Target: Transcriptional regulator PadR-like family protein

Target sequence: MSTDLGTAEGMESRELVHFVTQQTRFALINNILQHPEQLPSMYELEELNPSVSEATVYKHVQKLIDAGIVKEVALDDDQRRQGYPWKFYGLTENGREFLDDHNLLAAEETLQQIYKTISDKPEKMVKYENAPRPEDA

Starting nanobody (VHH), numbered sequentially along the chain: QVQLVESGGGLVQAGGSLRLSCAASGSTFSLATFGWYRQAPGKQRDFLAVITSDGSTNYADSVKGRFTISRDNAKNTAYLQMNSLKVEDTAVYYCAAFLERYGGGPYWGQGTQVTVSS

In silico complex, binder last:
Amino acid sequence: MSTDLGTAEGMESRELVHFVTQQTRFALINNILQHPEQLPSMYELEELNPSVSEATVYKHVQKLIDAGIVKEVALDDDQRRQGYPWKFYGLTENGREFLDDHNLLAAEETLQQIYKTISDKPEKMVKYENAPRPEDA
Amino acid sequence: QVQLVESGGGLVQAGGSLRLSCAASGSTFSLATFGWYRQAPGKQRDFLAVITSDGSTNYADSVKGRFTISRDNAKNTAYLQMNSLKVEDTAVYYCAAFLERYGGGPYWGQGTQVTVSS
Repeated sequence: MSTDLGTAEGMESRELVHFVTQQTRFALINNILQHPEQLPSMYELEELNPSVSEATVYKHVQKLIDAGIVKEVALDDDQRRQGYPWKFYGLTENGREFLDDHNLLAAEETLQQIYKTISDKPEKMVKYENAPRPEDA
Repeated sequence: QVQLVESGGGLVQAGGSLRLSCAASGSTFSLATFGWYRQAPGKQRDFLAVITSDGSTNYADSVKGRFTISRDNAKNTAYLQMNSLKVEDTAVYYCAAFLERYGGGPYWGQGTQVTVSS
């Protein structure tokens, strides 16, 4: 064990700040913050990032999950409905604390107000936005 | 890429007024949403006001009725009219802009100092 001295650290704060502020990853974090449940589905994240491929959105969500910033939450099997989303993406407690400690949440209220002004959402996006989220997410 | 330059700050007596400007450069600015924020020494950056591209506005309770956000799309500029200023309004004031519908930004200006004396 080359780092068993209690000095084995996760990503340094500077590295993690750089990681979360990469253009696509930061856009995804902001999409979570602005969402009414703060729990968008993958489709909602893709729709909010039309200039980025679906594969790229998926890849960056996975990177945020692997870094402990984002969590995937799912409906129990008996709550899943055909044609509706059942996986959702939110910030972890540690992820939110890290963002707050580095002043990366200052725009949260602005993002939420912008989202409330959207009047031309696709029908599927409205359906997915209104789909039930896990109660203990 | 968007660049924001705030201006209009300075020293003003309590009860007075100031008008802040936020000039943006970029061909897509007319689609941007603007926000105004402030940060007093030792405190977190606080939300004050927002104006969307369609002209809708919202304000923090602490400034409602005293501050008015506006924009001039022809000049790519947002404004914050600040009336009935109080010593508690002393802070660095920041403009923010959001370029994409939901994920672009925030892009921040460098800030302008407002000092309200009693």

All structures and binding effects described here were computed rather than measured.

## Step 1: F98->I

The F98->I variant was evaluated, and the predicted verdict was strongly detrimental. In the parent sequence, F98 of the binder's CDR3 rested against target A107, T110, L111 and I114, a mostly nonpolar patch. With isoleucine, the binder could not be placed reliably. Losing the broad aromatic ring may have loosened the fit in this version of the loop.

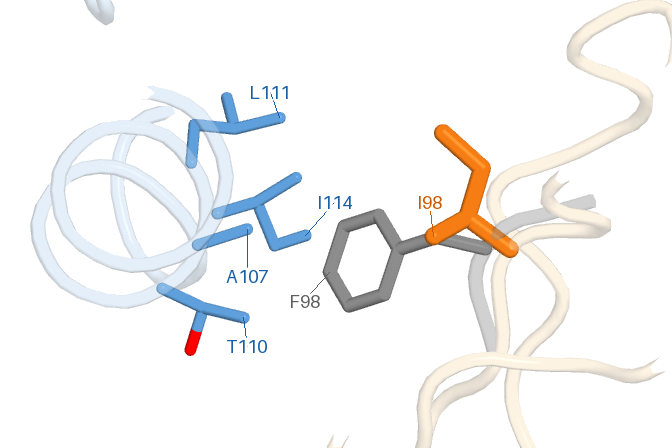
F98->I laid onto the earlier pose beside target A107, T110, L111 and I114, with the old side chain gray, the new one orange and target residues blue. Only one of the repeated predictions is pictured each time, with dashes for its possible hydrogen bonds; the text goes by what most predictions agree on, which may be fewer bonds.

## Step 2: F98->L

The computed binding call for F98->L was a large loss. Leucine kept the position hydrophobic, but no dependable complex emerged to replace the ring's contacts with target A107, T110, L111 and I114. Hydrophobicity alone was apparently not enough on this parent sequence.

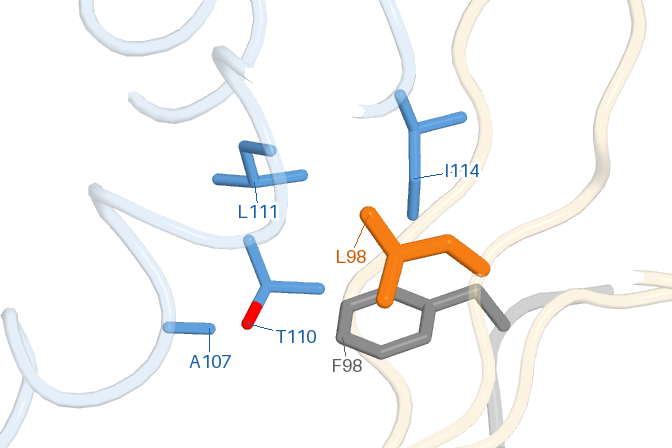
F98->L with target A107, T110, L111 and I114.

## Step 3: L99->Q

Next came L99->Q, which was predicted to leave binding about the same. Neither leucine nor glutamine at this CDR3 position touched the target consistently, which probably explained why a polar side chain was tolerated. The parent sequence was kept.

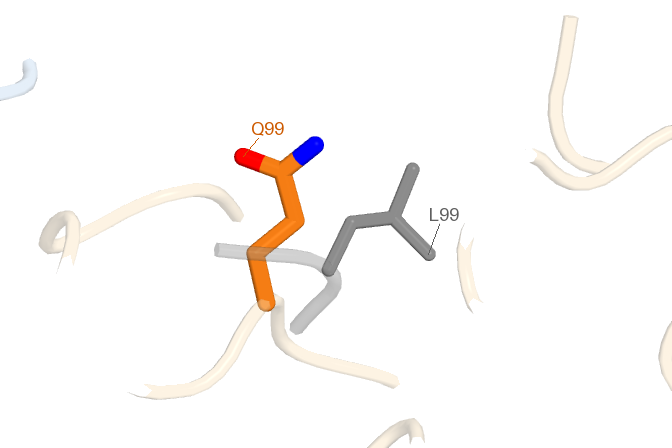
L99->Q, with no target residue near enough to draw.

## Step 4: G105->S

With G105->S, the binder's predicted affinity rose. The CDR3 glycine had made a backbone hydrogen bond to target N30, whereas the serine lay against target F26. A small side chain may have helped by reaching this aromatic surface, or by making a run of three glycines less flexible. G105->S was carried into the parent sequence.

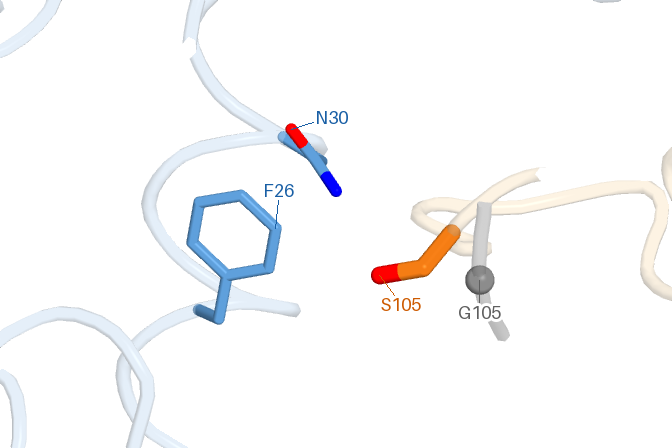
G105->S with target F26 and N30.

## Step 5: F98->D

The F98->D variant was predicted to bind much less strongly than the parent sequence. The phenylalanine had covered target A107, T110, L111 and I114, and with aspartate the binder found no convincing position. A carboxylate is costly to strip of water, and this patch offered no positive charge to compensate, a likely reason for the loss.

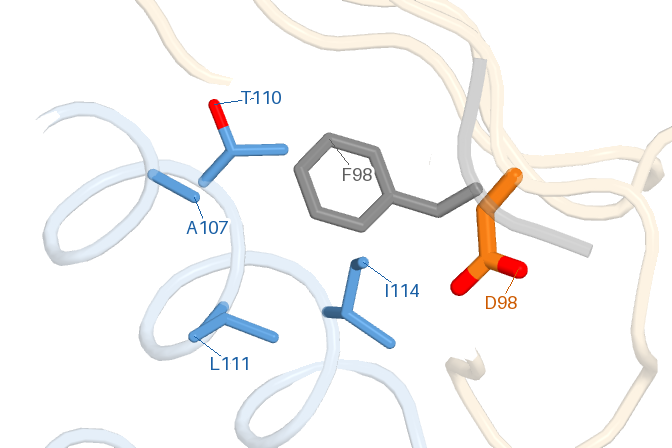
F98->D laid onto the earlier pose, with target A107, T110, L111 and I114.

## Step 6: V50->D

The prediction for V50->D was essentially unaltered binding. V50 in CDR2 had leaned on target Q113. The variant docked differently, with D50 hydrogen bonding to target S53 and touching target A55. The similar outcome therefore described another arrangement and did not show that aspartate suited the original site. The change was not kept.

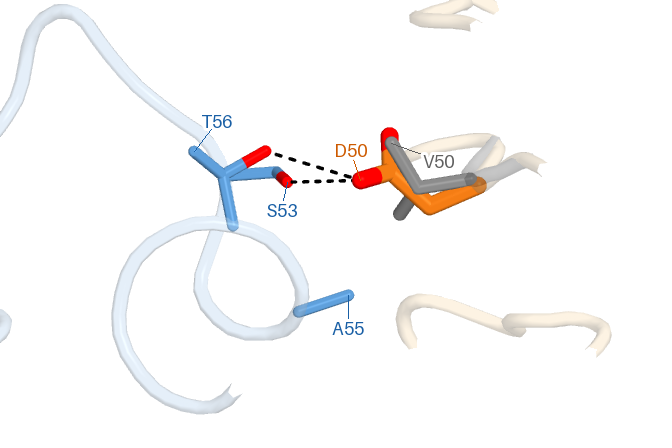
V50->D with target S53, A55 and T56, the old binder laid onto the new pose.

## Step 7: P106->V

P106->V was assessed, and its computed effect was inconsequential. The binder's CDR3 proline had sat against target A107, while valine only grazed target N30 and L111. Binder F47 also lost its contact with target E109. The contacts did not explain why these losses cost so little. Proline stayed in the parent sequence.

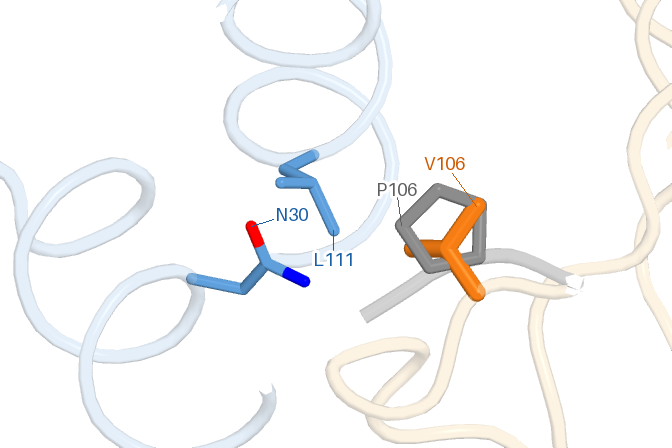
P106->V with target N30 and L111, the old binder laid onto the new pose.

## Step 8: G104->W

For G104->W, the predicted call was a heavy loss of binding. This CDR3 glycine had only brushed target N30 and L111, and the tryptophan variant gave no trustworthy complex. The light contact evidently did not mean there was useful space to fill. The loop may have needed glycine's small size or its backbone freedom.

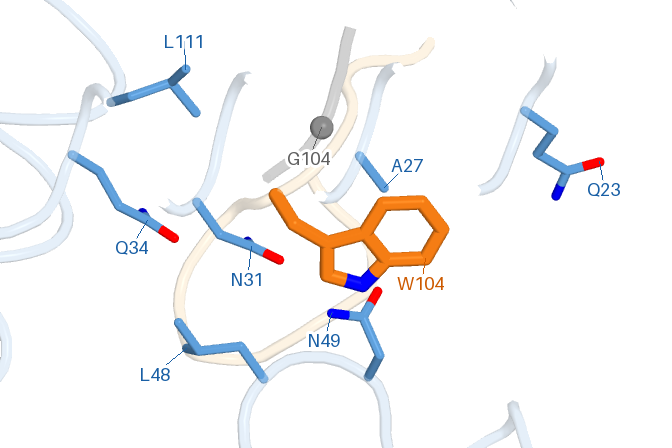
G104->W with target Q23, A27, N31, Q34, L48, N49 and L111.

## Step 9: Y102->K

Y102->K was predicted to hurt binding badly. The CDR3 tyrosine had nestled among target L48, Y115, I118 and M125, and with lysine the binder's placement became uncertain. A flexible, charged chain was probably a poor substitute for a flat ring among these hydrophobic residues.

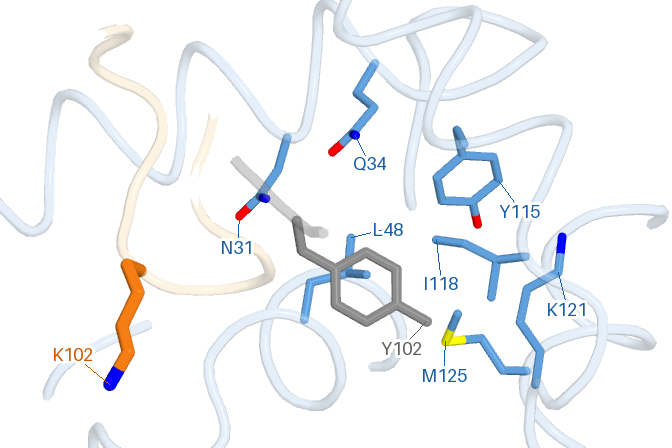
Y102->K laid onto the earlier pose, with target N31, Q34, L48, Y115, I118, K121 and M125.

## Step 10: F98->I

With F98->I, now made on the parent sequence carrying S105, the computed affinity rose sharply. Isoleucine kept the contacts with target T110, L111 and I114 and gave up the one with A107. Binder Y37, in the framework, came to lie against target A107 and hydrogen bonded to the backbone of target T110, while binder T33 in CDR1 also reached T110. The smaller side chain may have let these neighbors settle closer.

The same change had fared far worse in step 1, and the two variants differed only at position 105. This suggested that isoleucine's benefit depended on the serine, perhaps through the shape of the loop. F98->I joined G105->S in the parent sequence.

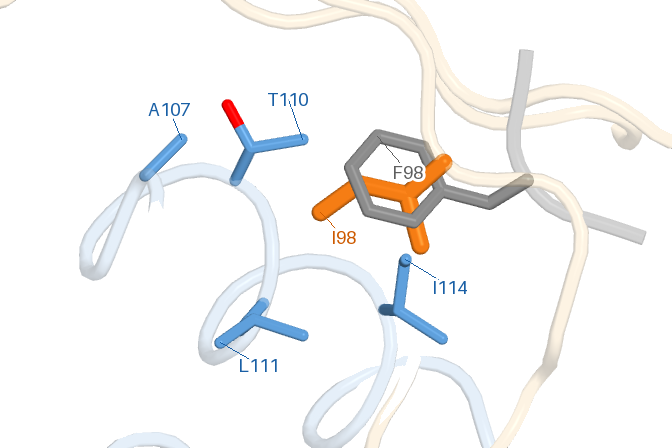
F98->I with target A107, T110, L111 and I114.

## Step 11: P106->I

The P106->I variant appeared, by prediction, to bind far more weakly than the parent sequence. The binder's proline had contacted target A106 and A107, and isoleucine yielded no well-defined complex. Valine had been tolerated in step 7, so proline's ring was not always required. The extra bulk, or the new setting with I98, may have made the difference.

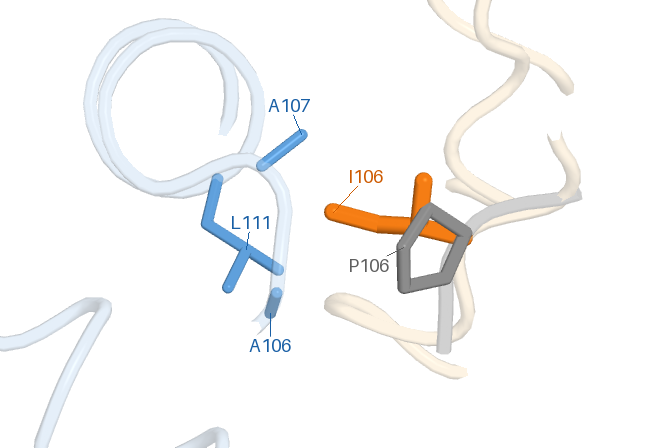
P106->I laid onto the earlier pose, with target A106, A107 and L111.

## Step 12: G104->L

Modelling of G104->L indicated severely impaired binding. Leucine preserved the backbone hydrogen bond that glycine now made to target N30, and added packing against target N30 and L111. However, the binder shifted: its T52 and S56 lost their contacts with target Q113, and its R101 lost a backbone hydrogen bond to target Q34. Making room for the side chain seemingly cost more than the local packing returned, consistent with the tryptophan result.

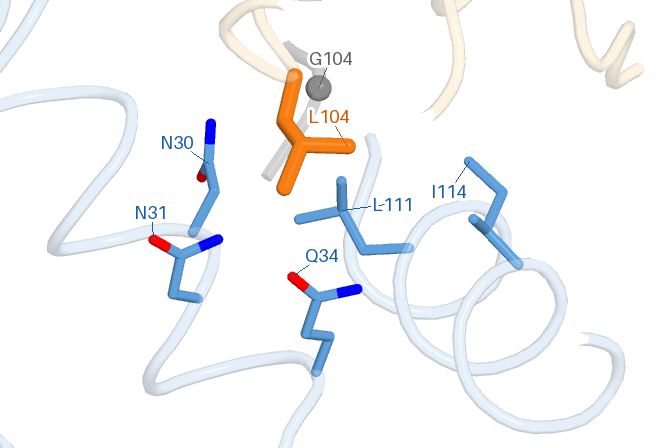
G104->L with target N30, N31, Q34, L111 and I114.

## Step 13: G103->E

G103->E was tested, and the predicted verdict was highly detrimental. The backbone of this CDR3 glycine had hydrogen bonded to target N30 and Q34, and the glutamate variant had no reliable docking position. Such bonds require the main chain to come close, which a long, charged side chain may have prevented.

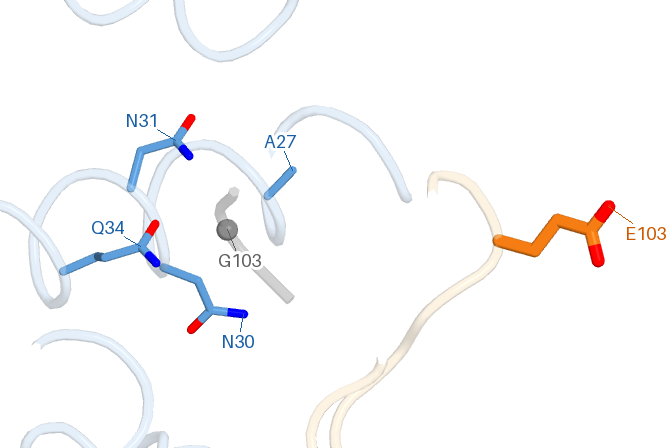
G103->E laid onto the earlier pose, with target A27, N30, N31 and Q34.

## Step 14: T52->S

The modelled call for T52->S was a major loss. T52 in CDR2 had pressed against target Q113 and T117, whereas serine made only a glancing contact with T117. Both side chains carry a hydroxyl, so threonine's methyl group probably supplied the packing that mattered.

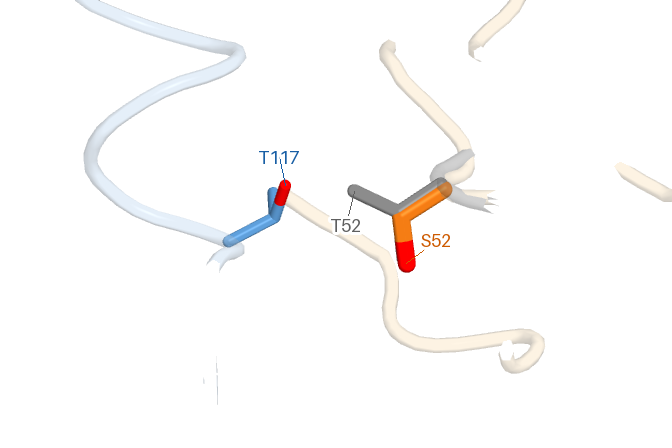
T52->S with target T117, the old binder laid onto the new pose.

## Step 15: R101->T

Then came R101->T, which was predicted to weaken binding greatly. The CDR3 arginine had formed a salt bridge with target D120, lain along target I118 and made a backbone hydrogen bond to target Q34. Threonine held no lasting contact, probably because it lacked both the reach and the charge. Binder E100 gained a contact with target I114, but the hydrogen bonds from binder Y37 to the target T110 backbone and from binder S56 to target Q113 disappeared.

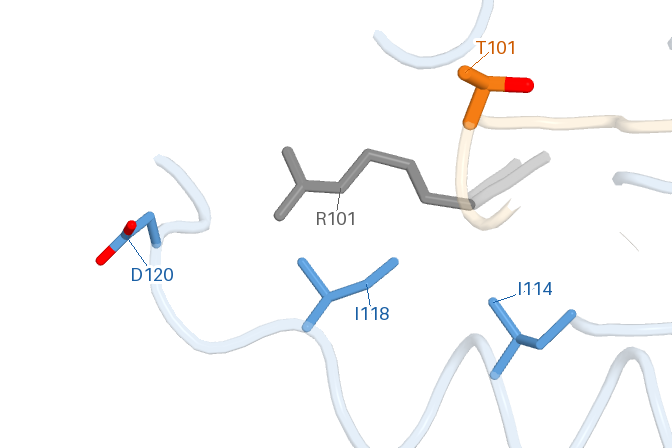
R101->T with target I114, I118 and D120.

## Final design

The best design was the one from step 10, carrying F98->I + G105->S. It was predicted to bind far better than the starting nanobody, with a confidently modelled interface.

Final sequence: QVQLVESGGGLVQAGGSLRLSCAASGSTFSLATFGWYRQAPGKQRDFLAVITSDGSTNYADSVKGRFTISRDNAKNTAYLQMNSLKVEDTAVYYCAAILERYGGSPYWGQGTQVTVSS

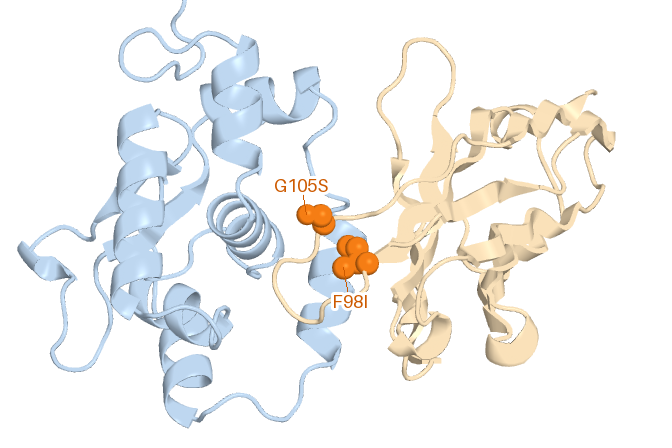
The whole final complex, with the target pale blue, the binder pale orange and the side chains that differ from the start as orange spheres.

## What the target wants

The predictions favored a well-fitted hydrophobic side chain at binder position 98, against target T110, L111 and I114. Isoleucine did best, but only alongside S105, which in the final complex touched target F26 and hydrogen bonded to target N30. Aspartate fared badly at 98, as did isoleucine and leucine while 105 was still glycine.

Elsewhere in CDR3, they favored a long, positive R101 for target D120, an aromatic Y102 for target L48, Y115 and I118, and glycines at 103 and 104 for backbone bonds to target N30 and, from 103, Q34. Binder P106 suited target A106 and A107, and neither replacement improved on it. In CDR2, T52 was preferred to serine against target Q113 and T117. Binder T33, Y37, F47, S56 and W108 also contacted the target but were never varied, and V50's only replacement altered the pose.

The changes to avoid, by these predictions, were charge against the nonpolar patches, bulk at binder positions 103 and 104, and shorter side chains at 52 and 101.